# Mutating a nanobody against a DUF6922 protein

Our target was a DUF6922 domain-containing protein from Candidatus Sungbacteria.

Target sequence: METSMRVASLPEFFRPILWSYDMRQIDIWRDKKTIIVQSLNYGDLEHWQWLVRTYGREEIKKLLAEIPITEFRPRVRRLIMLIFGIEVFSHASRSTH

Starting nanobody, numbered sequentially along the chain: QVQLQESGGGLVQAGGSLRLSCAAAGRTSSILEMGWFRQAPGKEREFVGTMDWSSGSTYYADSVKGRFIISRDNAKNTVYLQMNSLKPEDTAVYYCAAKVPTSSGPRRTNYWGQGTQVTVSS

Modelled complex:
Amino acid sequence: METSMRVASLPEFFRPILWSYDMRQIDIWRDKKTIIVQSLNYGDLEHWQWLVRTYGREEIKKLLAEIPITEFRPRVRRLIMLIFGIEVFSHASRSTH
Amino acid sequence: QVQLQESGGGLVQAGGSLRLSCAAAGRTSSILEMGWFRQAPGKEREFVGTMDWSSGSTYYADSVKGRFIISRDNAKNTVYLQMNSLKPEDTAVYYCAAKVPTSSGPRRTNYWGQGTQVTVSS
Repeated sequence: METSMRVASLPEFFRPILWSYDMRQIDIWRDKKTIIVQSLNYGDLEHWQWLVRTYGREEIKKLLAEIPITEFRPRVRRLIMLIFGIEVFSHASRSTH
Repeated sequence: QVQLQESGGGLVQAGGSLRLSCAAAGRTSSILEMGWFRQAPGKEREFVGTMDWSSGSTYYADSVKGRFIISRDNAKNTVYLQMNSLKPEDTAVYYCAAKVPTSSGPRRTNYWGQGTQVTVSS
């Protein structure tokens, strides 16, 4: 993991969709899940393209298989499935069953 | 620990202008960034624009860029939203937000005002 990377490497157009975070302290590898979820939920084409260039389609697909469908807004779910080749999202996890 | 109060909302005809204010009180020295969001009925809250408090640097949503201007009054701990060339699509409750540090990590604590209604008639 590159511990020397700084928020300055994350493009400024992420500010609106990462408002709840200090972009100067975001690590694009450590915080990959957050960046992907926020971009797919609230980002536009530029955000989605940046994700693919940075993480790769296979890594995004692998991570998406682990994220419950409820983390995604209904209006983006079908598009995510089409673009990343996913037939179903995982269900929300349950603690015992 | 930070209280925000919006004002300046109202009814205006399309093409008109309004200026919203957001006064911050409390531990205002910890504010890192202030911004504006809006929520139309039946829609999710939408980013409008933001200002970094130390540098004054601004960033706007494409839908308002060139029409809306964020400014501040340092002495009054107040941020403004000048809304020009208003459209019916701008009708929403407008919320002020302030971003402050947490104890650690990249996530920040957000404080929100109660909102002010802006209605743009055609």

Every structure and binding effect I describe was predicted by computation, and none was measured.

## Round 1: E33Q+G35D

Swapping in E33Q+G35D gave a weaker predicted binder. These mutations removed one negative charge from CDR1 and added another nearby. Neither version could be placed reliably on the target, so I had no contacts to explain the drop. The starting design remained the current lead.

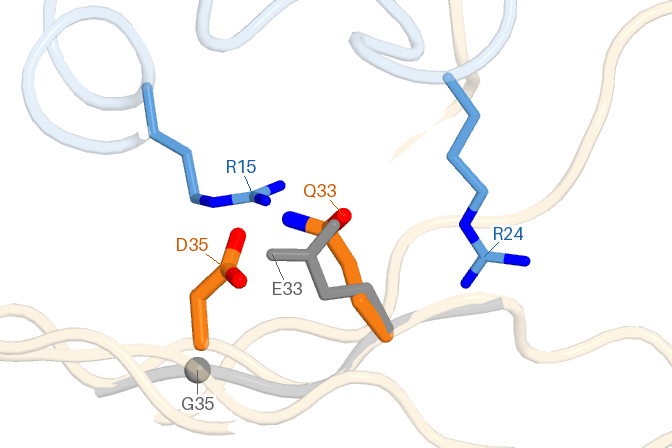
E33Q+G35D near target Arg15 and Arg24, with the old binder laid onto the new pose, old side chains in gray, new ones in orange and target residues in blue. In every panel, a dashed line is a polar contact in that particular model; some don't hold up in repeat predictions, and the text doesn't count them.

## Round 2: G35P+T50I+Y59F

For the G35P+T50I+Y59F variant, predicted affinity declined. Proline stiffened the CDR1 backbone, while the CDR2 mutations removed hydroxyl groups. The binding mode was still uncertain, so we could not tell which change mattered, and none was kept.

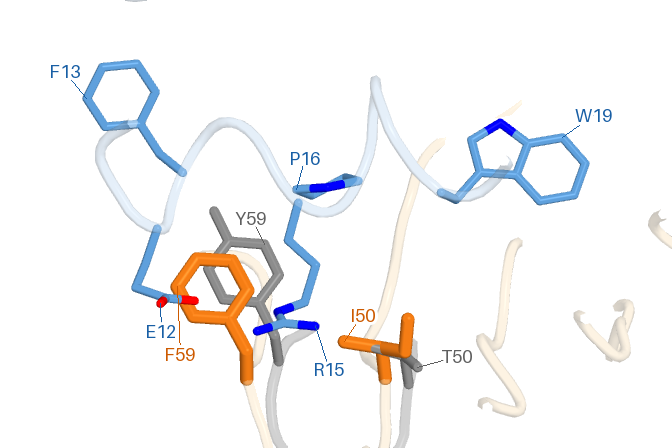
Y59F and T50I with target Glu12, Phe13, Arg15, Pro16 and Trp19.

## Round 3: G105M

The G105M variant was predicted to bind about as tightly as the current lead. A long, nonpolar side chain replaced a CDR3 glycine, yet the nanobody still found no definite position on the target. Gly105 stayed.

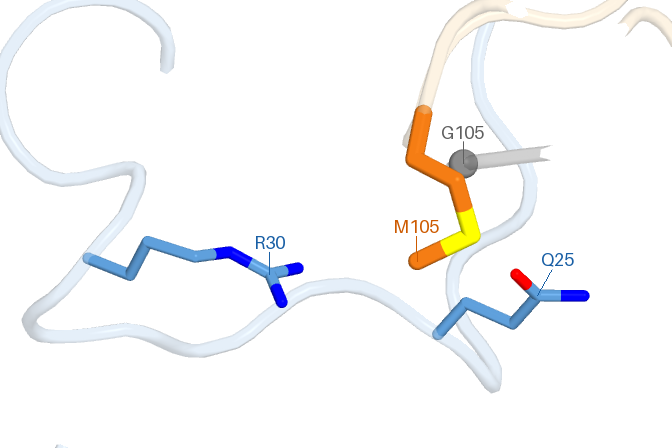
G105M near target Gln25 and Arg30.

## Round 4: N110I

Modelling N110I suggested far better binding. Here a credible complex appeared, with the new CDR3 isoleucine resting against Trp19 and Ser20 in a target loop. A branched hydrocarbon suits the broad face of a tryptophan ring, and I inferred that this contact helped settle the nanobody, although there was no dependable earlier structure for comparison. This variant became the current lead.

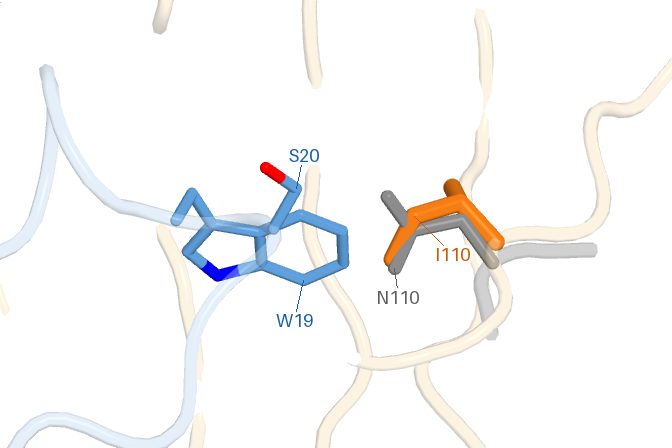
N110I beside target Trp19 and Ser20.

## Round 5: G35V+T50L+Y59W

G35V+T50L+Y59W was likely a large setback for predicted binding. In the current lead, Gly35 only grazed target Trp19, while the binder's Thr50 touched it and hydrogen-bonded to it. The binder's Tyr59 lay across the target's helical residues Glu12, Phe13, Arg15 and Pro16.

With all three side chains enlarged, the complex lost its defined arrangement. Crowding was plausible, but I could not assign it to one mutation. We kept the current lead.

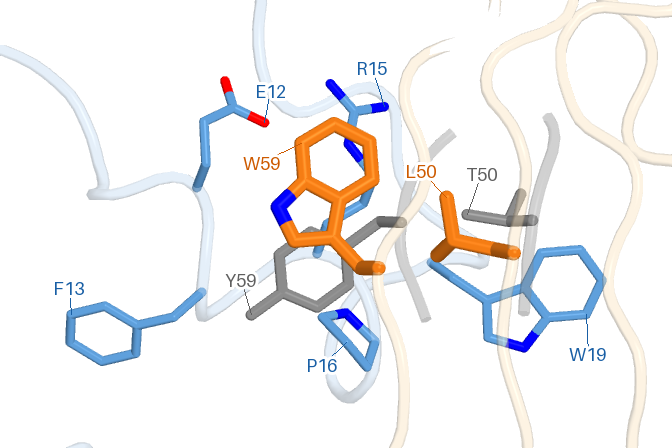
Y59W and T50L with target Glu12, Phe13, Arg15, Pro16 and Trp19.

## Round 6: R108F

With R108F swapped in, the nanobody ended up a weaker predicted binder. Arg108, in CDR3, had lain against target Tyr21 and Asp22 and formed a salt bridge with the latter. Phenylalanine gave up that bridge, kept the backbone hydrogen bond to target Ser20 and added packing there.

Over in CDR2, Ser57 lost its hydrogen bonds to target Arg15, and Tyr59 traded contact with target Phe13 for a hydrogen bond to the Glu12 backbone. Perhaps the bulky ring shifted the whole fit, though no single lost contact clearly explained the result. Arg108 stayed.

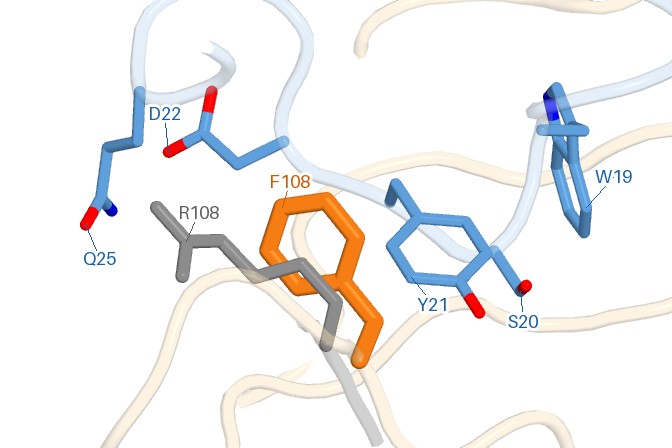
R108F beside target Ser20, Tyr21 and Asp22.

## Round 7: M34F

For M34F, predicted affinity held steady. Methionine and phenylalanine alike only brushed target Trp19 from this CDR1 position. The binder's Ser57 again lost its hydrogen bonds to target Arg15, this time at no evident cost, so they seemed dispensable. The mutation was not kept.

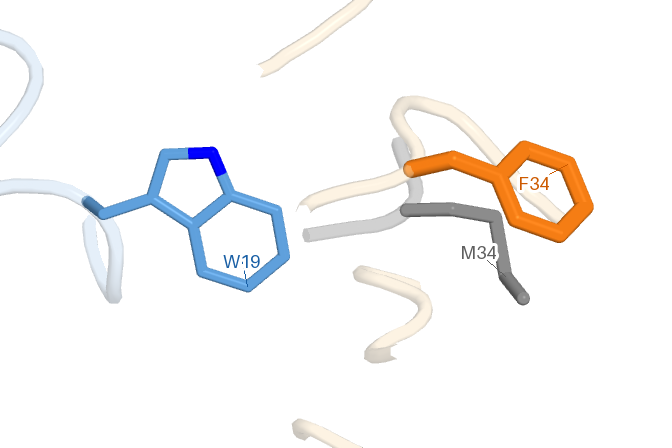
M34F near target Trp19.

## Round 8: L32I+A97P+R108V

The L32I+A97P+R108V variant was predicted to bind more tightly than the current lead. In CDR1, Ile32 reached target Asp22, where leucine had made no lasting contact. At the base of CDR3, Pro97 touched target Trp19 just as alanine had. Val108 kept the backbone hydrogen bond to target Ser20 and nestled against Ser20, Tyr21 and Asp22.

Notice that the salt bridge from binder position 108 disappeared here too, so it was evidently not essential. Compact valine may have fitted better than phenylalanine, but the gain belonged to the three mutations together, and all were carried forward.

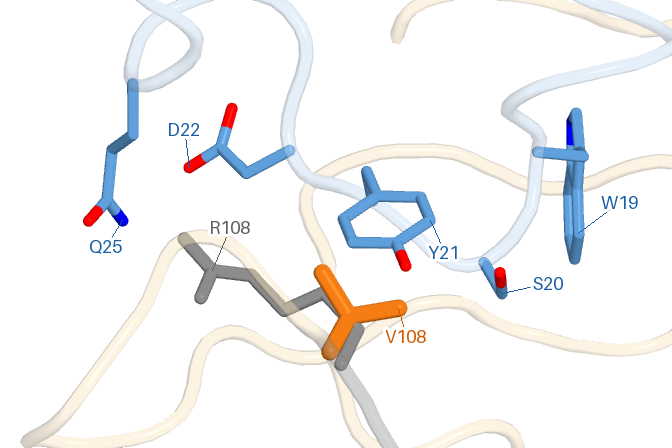
R108V beside target Ser20, Tyr21 and Asp22.

## Round 9: E33D

Modelling E33D suggested unchanged binding. The binder's Glu33 had formed a salt bridge with target Arg15, and had both touched and hydrogen-bonded to target Trp19. The shorter aspartate lost only the hydrogen bond, which suggested that this bond contributed little. Glu33 stayed.

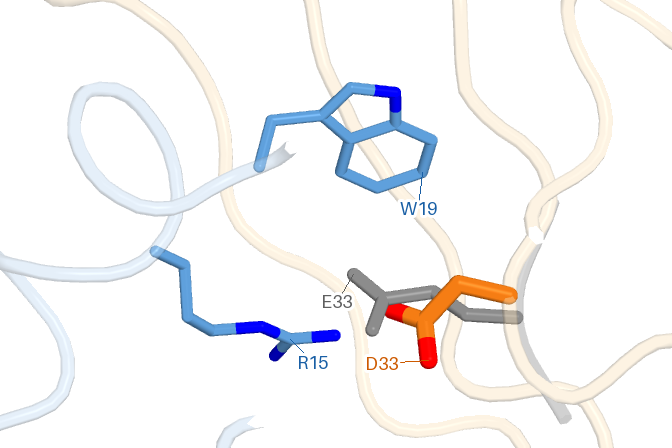
E33D with target Arg15 and Trp19.

## Round 10: K99I+V108R

K99I+V108R was likely a major step backward in predicted binding. Lys99, in CDR3, had leaned on target Trp19 and hydrogen-bonded to the backbone of Trp19 and Tyr21. Isoleucine had no side-chain donor to offer, and the variant could no longer be positioned with any certainty.

Arginine had already been tolerated at binder position 108, so I suspected the loss of lysine, though this pair could not prove it. Both mutations were dropped.

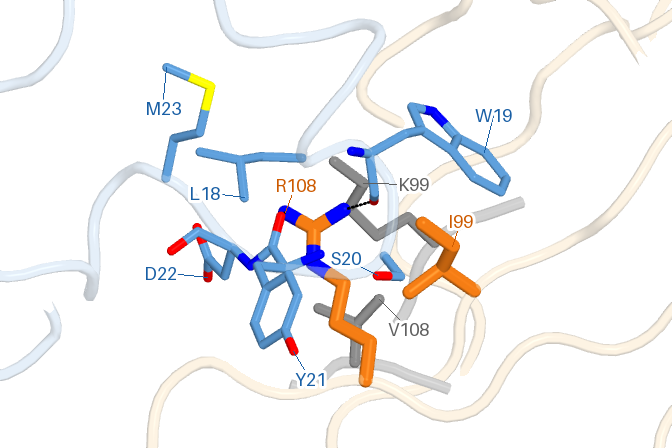
V108R and K99I along the target stretch from Leu18 to Met23.

## Round 11: K99E

Swapping in K99E alone produced a weaker predicted binder. Glutamate still touched target Trp19, but the hydrogen bonds to the target backbone were gone. A lysine's ammonium group can donate to carbonyl oxygens, whereas a charged carboxylate cannot. I took this as evidence that packing alone was not enough here, and Lys99 stayed.

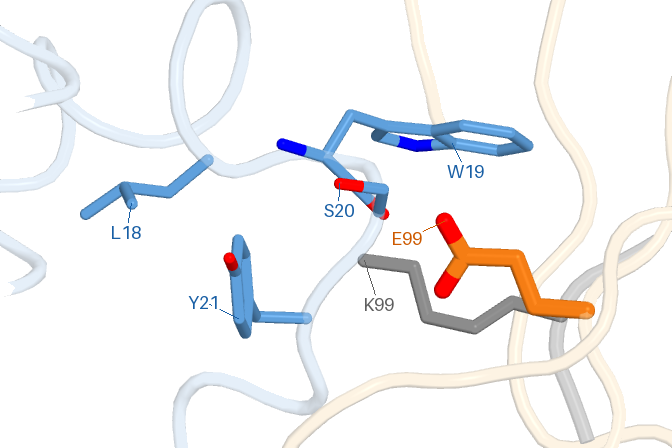
K99E with target Leu18, Trp19, Ser20 and Tyr21.

## Round 12: K99L+P106L

For K99L+P106L, predicted affinity fell sharply. Leu99 preserved the contact with target Trp19 but, like glutamate, made none of lysine's hydrogen bonds. Further along CDR3, Pro106 had sat against target Tyr21, Gln25 and Ile26. Leucine exchanged Gln25 for Asp31 while retaining the backbone hydrogen bond to target Asp22.

The binder's Ile32 also gained a backbone hydrogen bond to target Arg24, and its Glu33 lost the one to target Trp19. Losing the lysine probably hurt again, and losing proline's rigidity may have added to it. Neither mutation was kept.

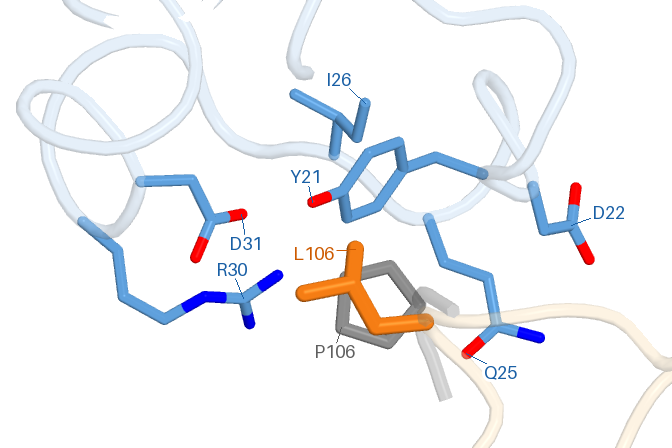
P106L with target Tyr21, Asp22, Gln25, Ile26 and Asp31.

## Round 13: M51W

The M51W variant was expected to bind about as well as the current lead. Met51, in CDR2, had only skimmed target Arg15, and tryptophan made no consistent target contact. Elsewhere, framework Phe47 met target Trp19, while the binder's Lys99 came close to the similarly charged target Arg15. Those effects may have been small or cancelled out. Met51 stayed.

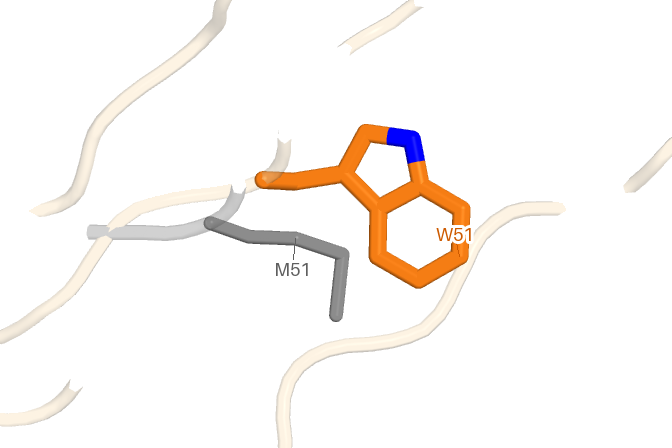
M51W, with no target residue close enough to be drawn.

## Round 14: G35L+I110N

Modelling G35L+I110N suggested better binding. Leu35 made real contact with target Trp19, which glycine had hardly reached. The restored Asn110 gave up isoleucine's contact with target Ser20, but still touched Trp19 and now hydrogen-bonded to its backbone. The binder's Lys99 gained a hydrogen bond to the target Leu18 backbone. Meanwhile, binder Glu33 let go of Trp19, and binder Thr50 lost its hydrogen bond to it.

You will remember that replacing this asparagine had helped greatly in round 4. My reading was that, with leucine and the round 8 mutations now supplying nonpolar contact, position 110 could afford to be polar. The two mutations were not separated, and together they gave the new current lead.

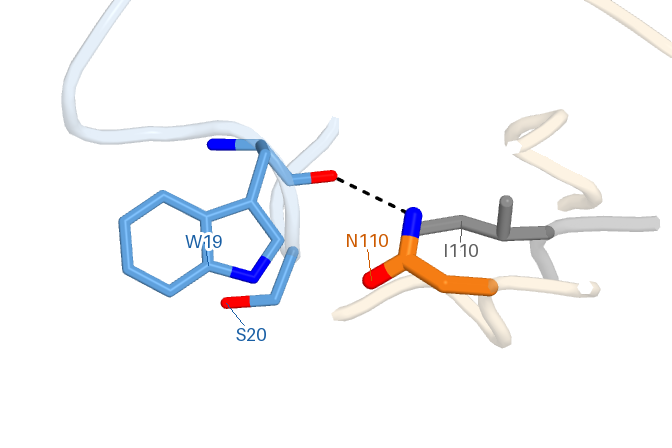
I110N beside target Trp19 and Ser20.

## Round 15: T58L+Y59H

T58L+Y59H was likely a setback for predicted binding. In CDR2, Thr58 had been at the fringe of target Arg15, and leucine found no stable contact. Tyr59 had covered target Glu12, Phe13, Arg15 and Pro16, whereas the smaller histidine reached only Pro16.

The binder's Ser57 also lost its hydrogen bonds to target Arg15, and its Lys99 drew near that positive charge. Both had happened before without evident harm, so reduced coverage of the helix seemed the likelier cause. We kept the current lead.

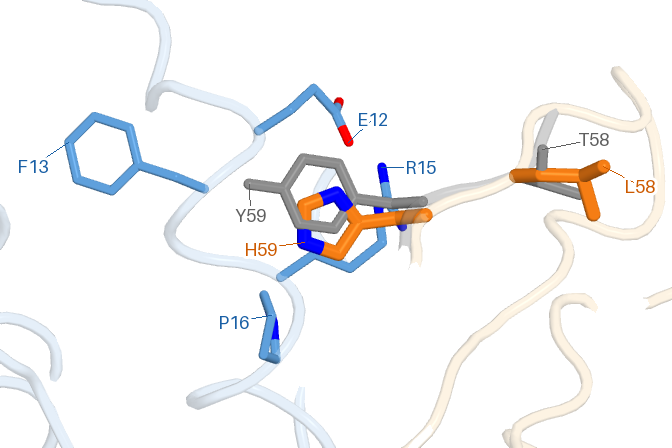
Y59H and T58L with target Glu12, Phe13, Arg15 and Pro16.

## Round 16: G105T+P106R

With G105T+P106R swapped in, the predicted binding weakened. Thr105 made only glancing contact with target Asp22 and Gln25, little more than glycine had. Arg106 kept the backbone hydrogen bond to target Asp22 and the contacts with Gln25 and Ile26, and formed a salt bridge with target Asp31. However, it left target Tyr21 and approached the positive target Arg30. That repulsion, along with the loss of proline's shape, may have outweighed the new bridge. Both mutations were dropped.

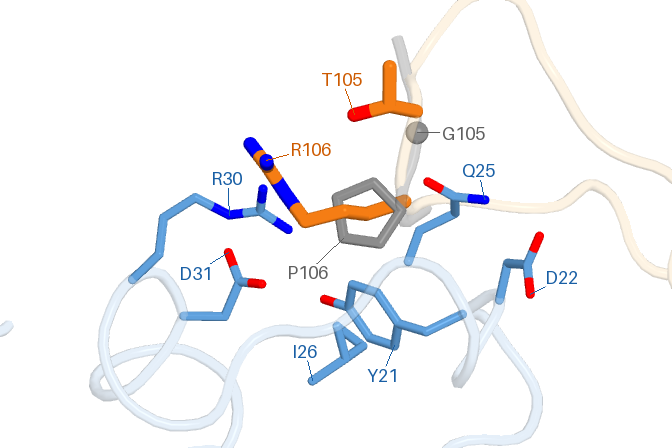
P106R and G105T with target Tyr21, Asp22, Gln25, Ile26, Arg30 and Asp31.

## What the predictions favored

The best design came from round 14 and carried L32I+G35L+A97P+R108V relative to the start. It had a well-defined modelled interface and was predicted to bind far better than the original.

Final sequence: QVQLQESGGGLVQAGGSLRLSCAAAGRTSSIIEMLWFRQAPGKEREFVGTMDWSSGSTYYADSVKGRFIISRDNAKNTVYLQMNSLKPEDTAVYYCPAKVPTSSGPRVTNYWGQGTQVTVSS

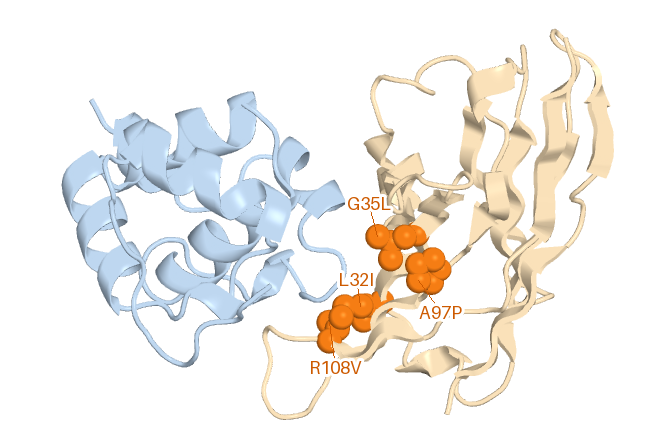
The whole final complex, with the target in pale blue, the binder in pale orange and side chains that differ from the start as orange spheres.

The predictions favored surrounding target Trp19 with nonpolar surface, here from binder Leu35, Phe37 and the stem of Lys99, while hydrogen-bonding to the backbone of its loop. Lysine suited position 99, where every variant that replaced it fared worse. Position 110 could take isoleucine for packing or, alongside Leu35, asparagine for a backbone hydrogen bond. Compact Pro106 and Val108 lay against target Tyr21 and paired their backbones with target Asp22 and Ser20, with binder Ile32 also touching Asp22.

Around that core, the models favored tyrosine at binder position 59, across the helix bearing target Pro16. Acidic binder side chains met the target's arginines: glutamate or aspartate at 33 for Arg15, Asp52 for Arg24, and Glu44 for Arg73 and Arg75, although the last two binder positions were never varied.

Extra bulk at binder positions 34, 51 and 105 brought no predicted gain. The predictions argued against removing the hydrogen-bond donor at 99, putting phenylalanine at 108, enlarging 35, 50 and 59 together, or giving up Pro106 for a longer side chain, though that was tried only alongside other mutations.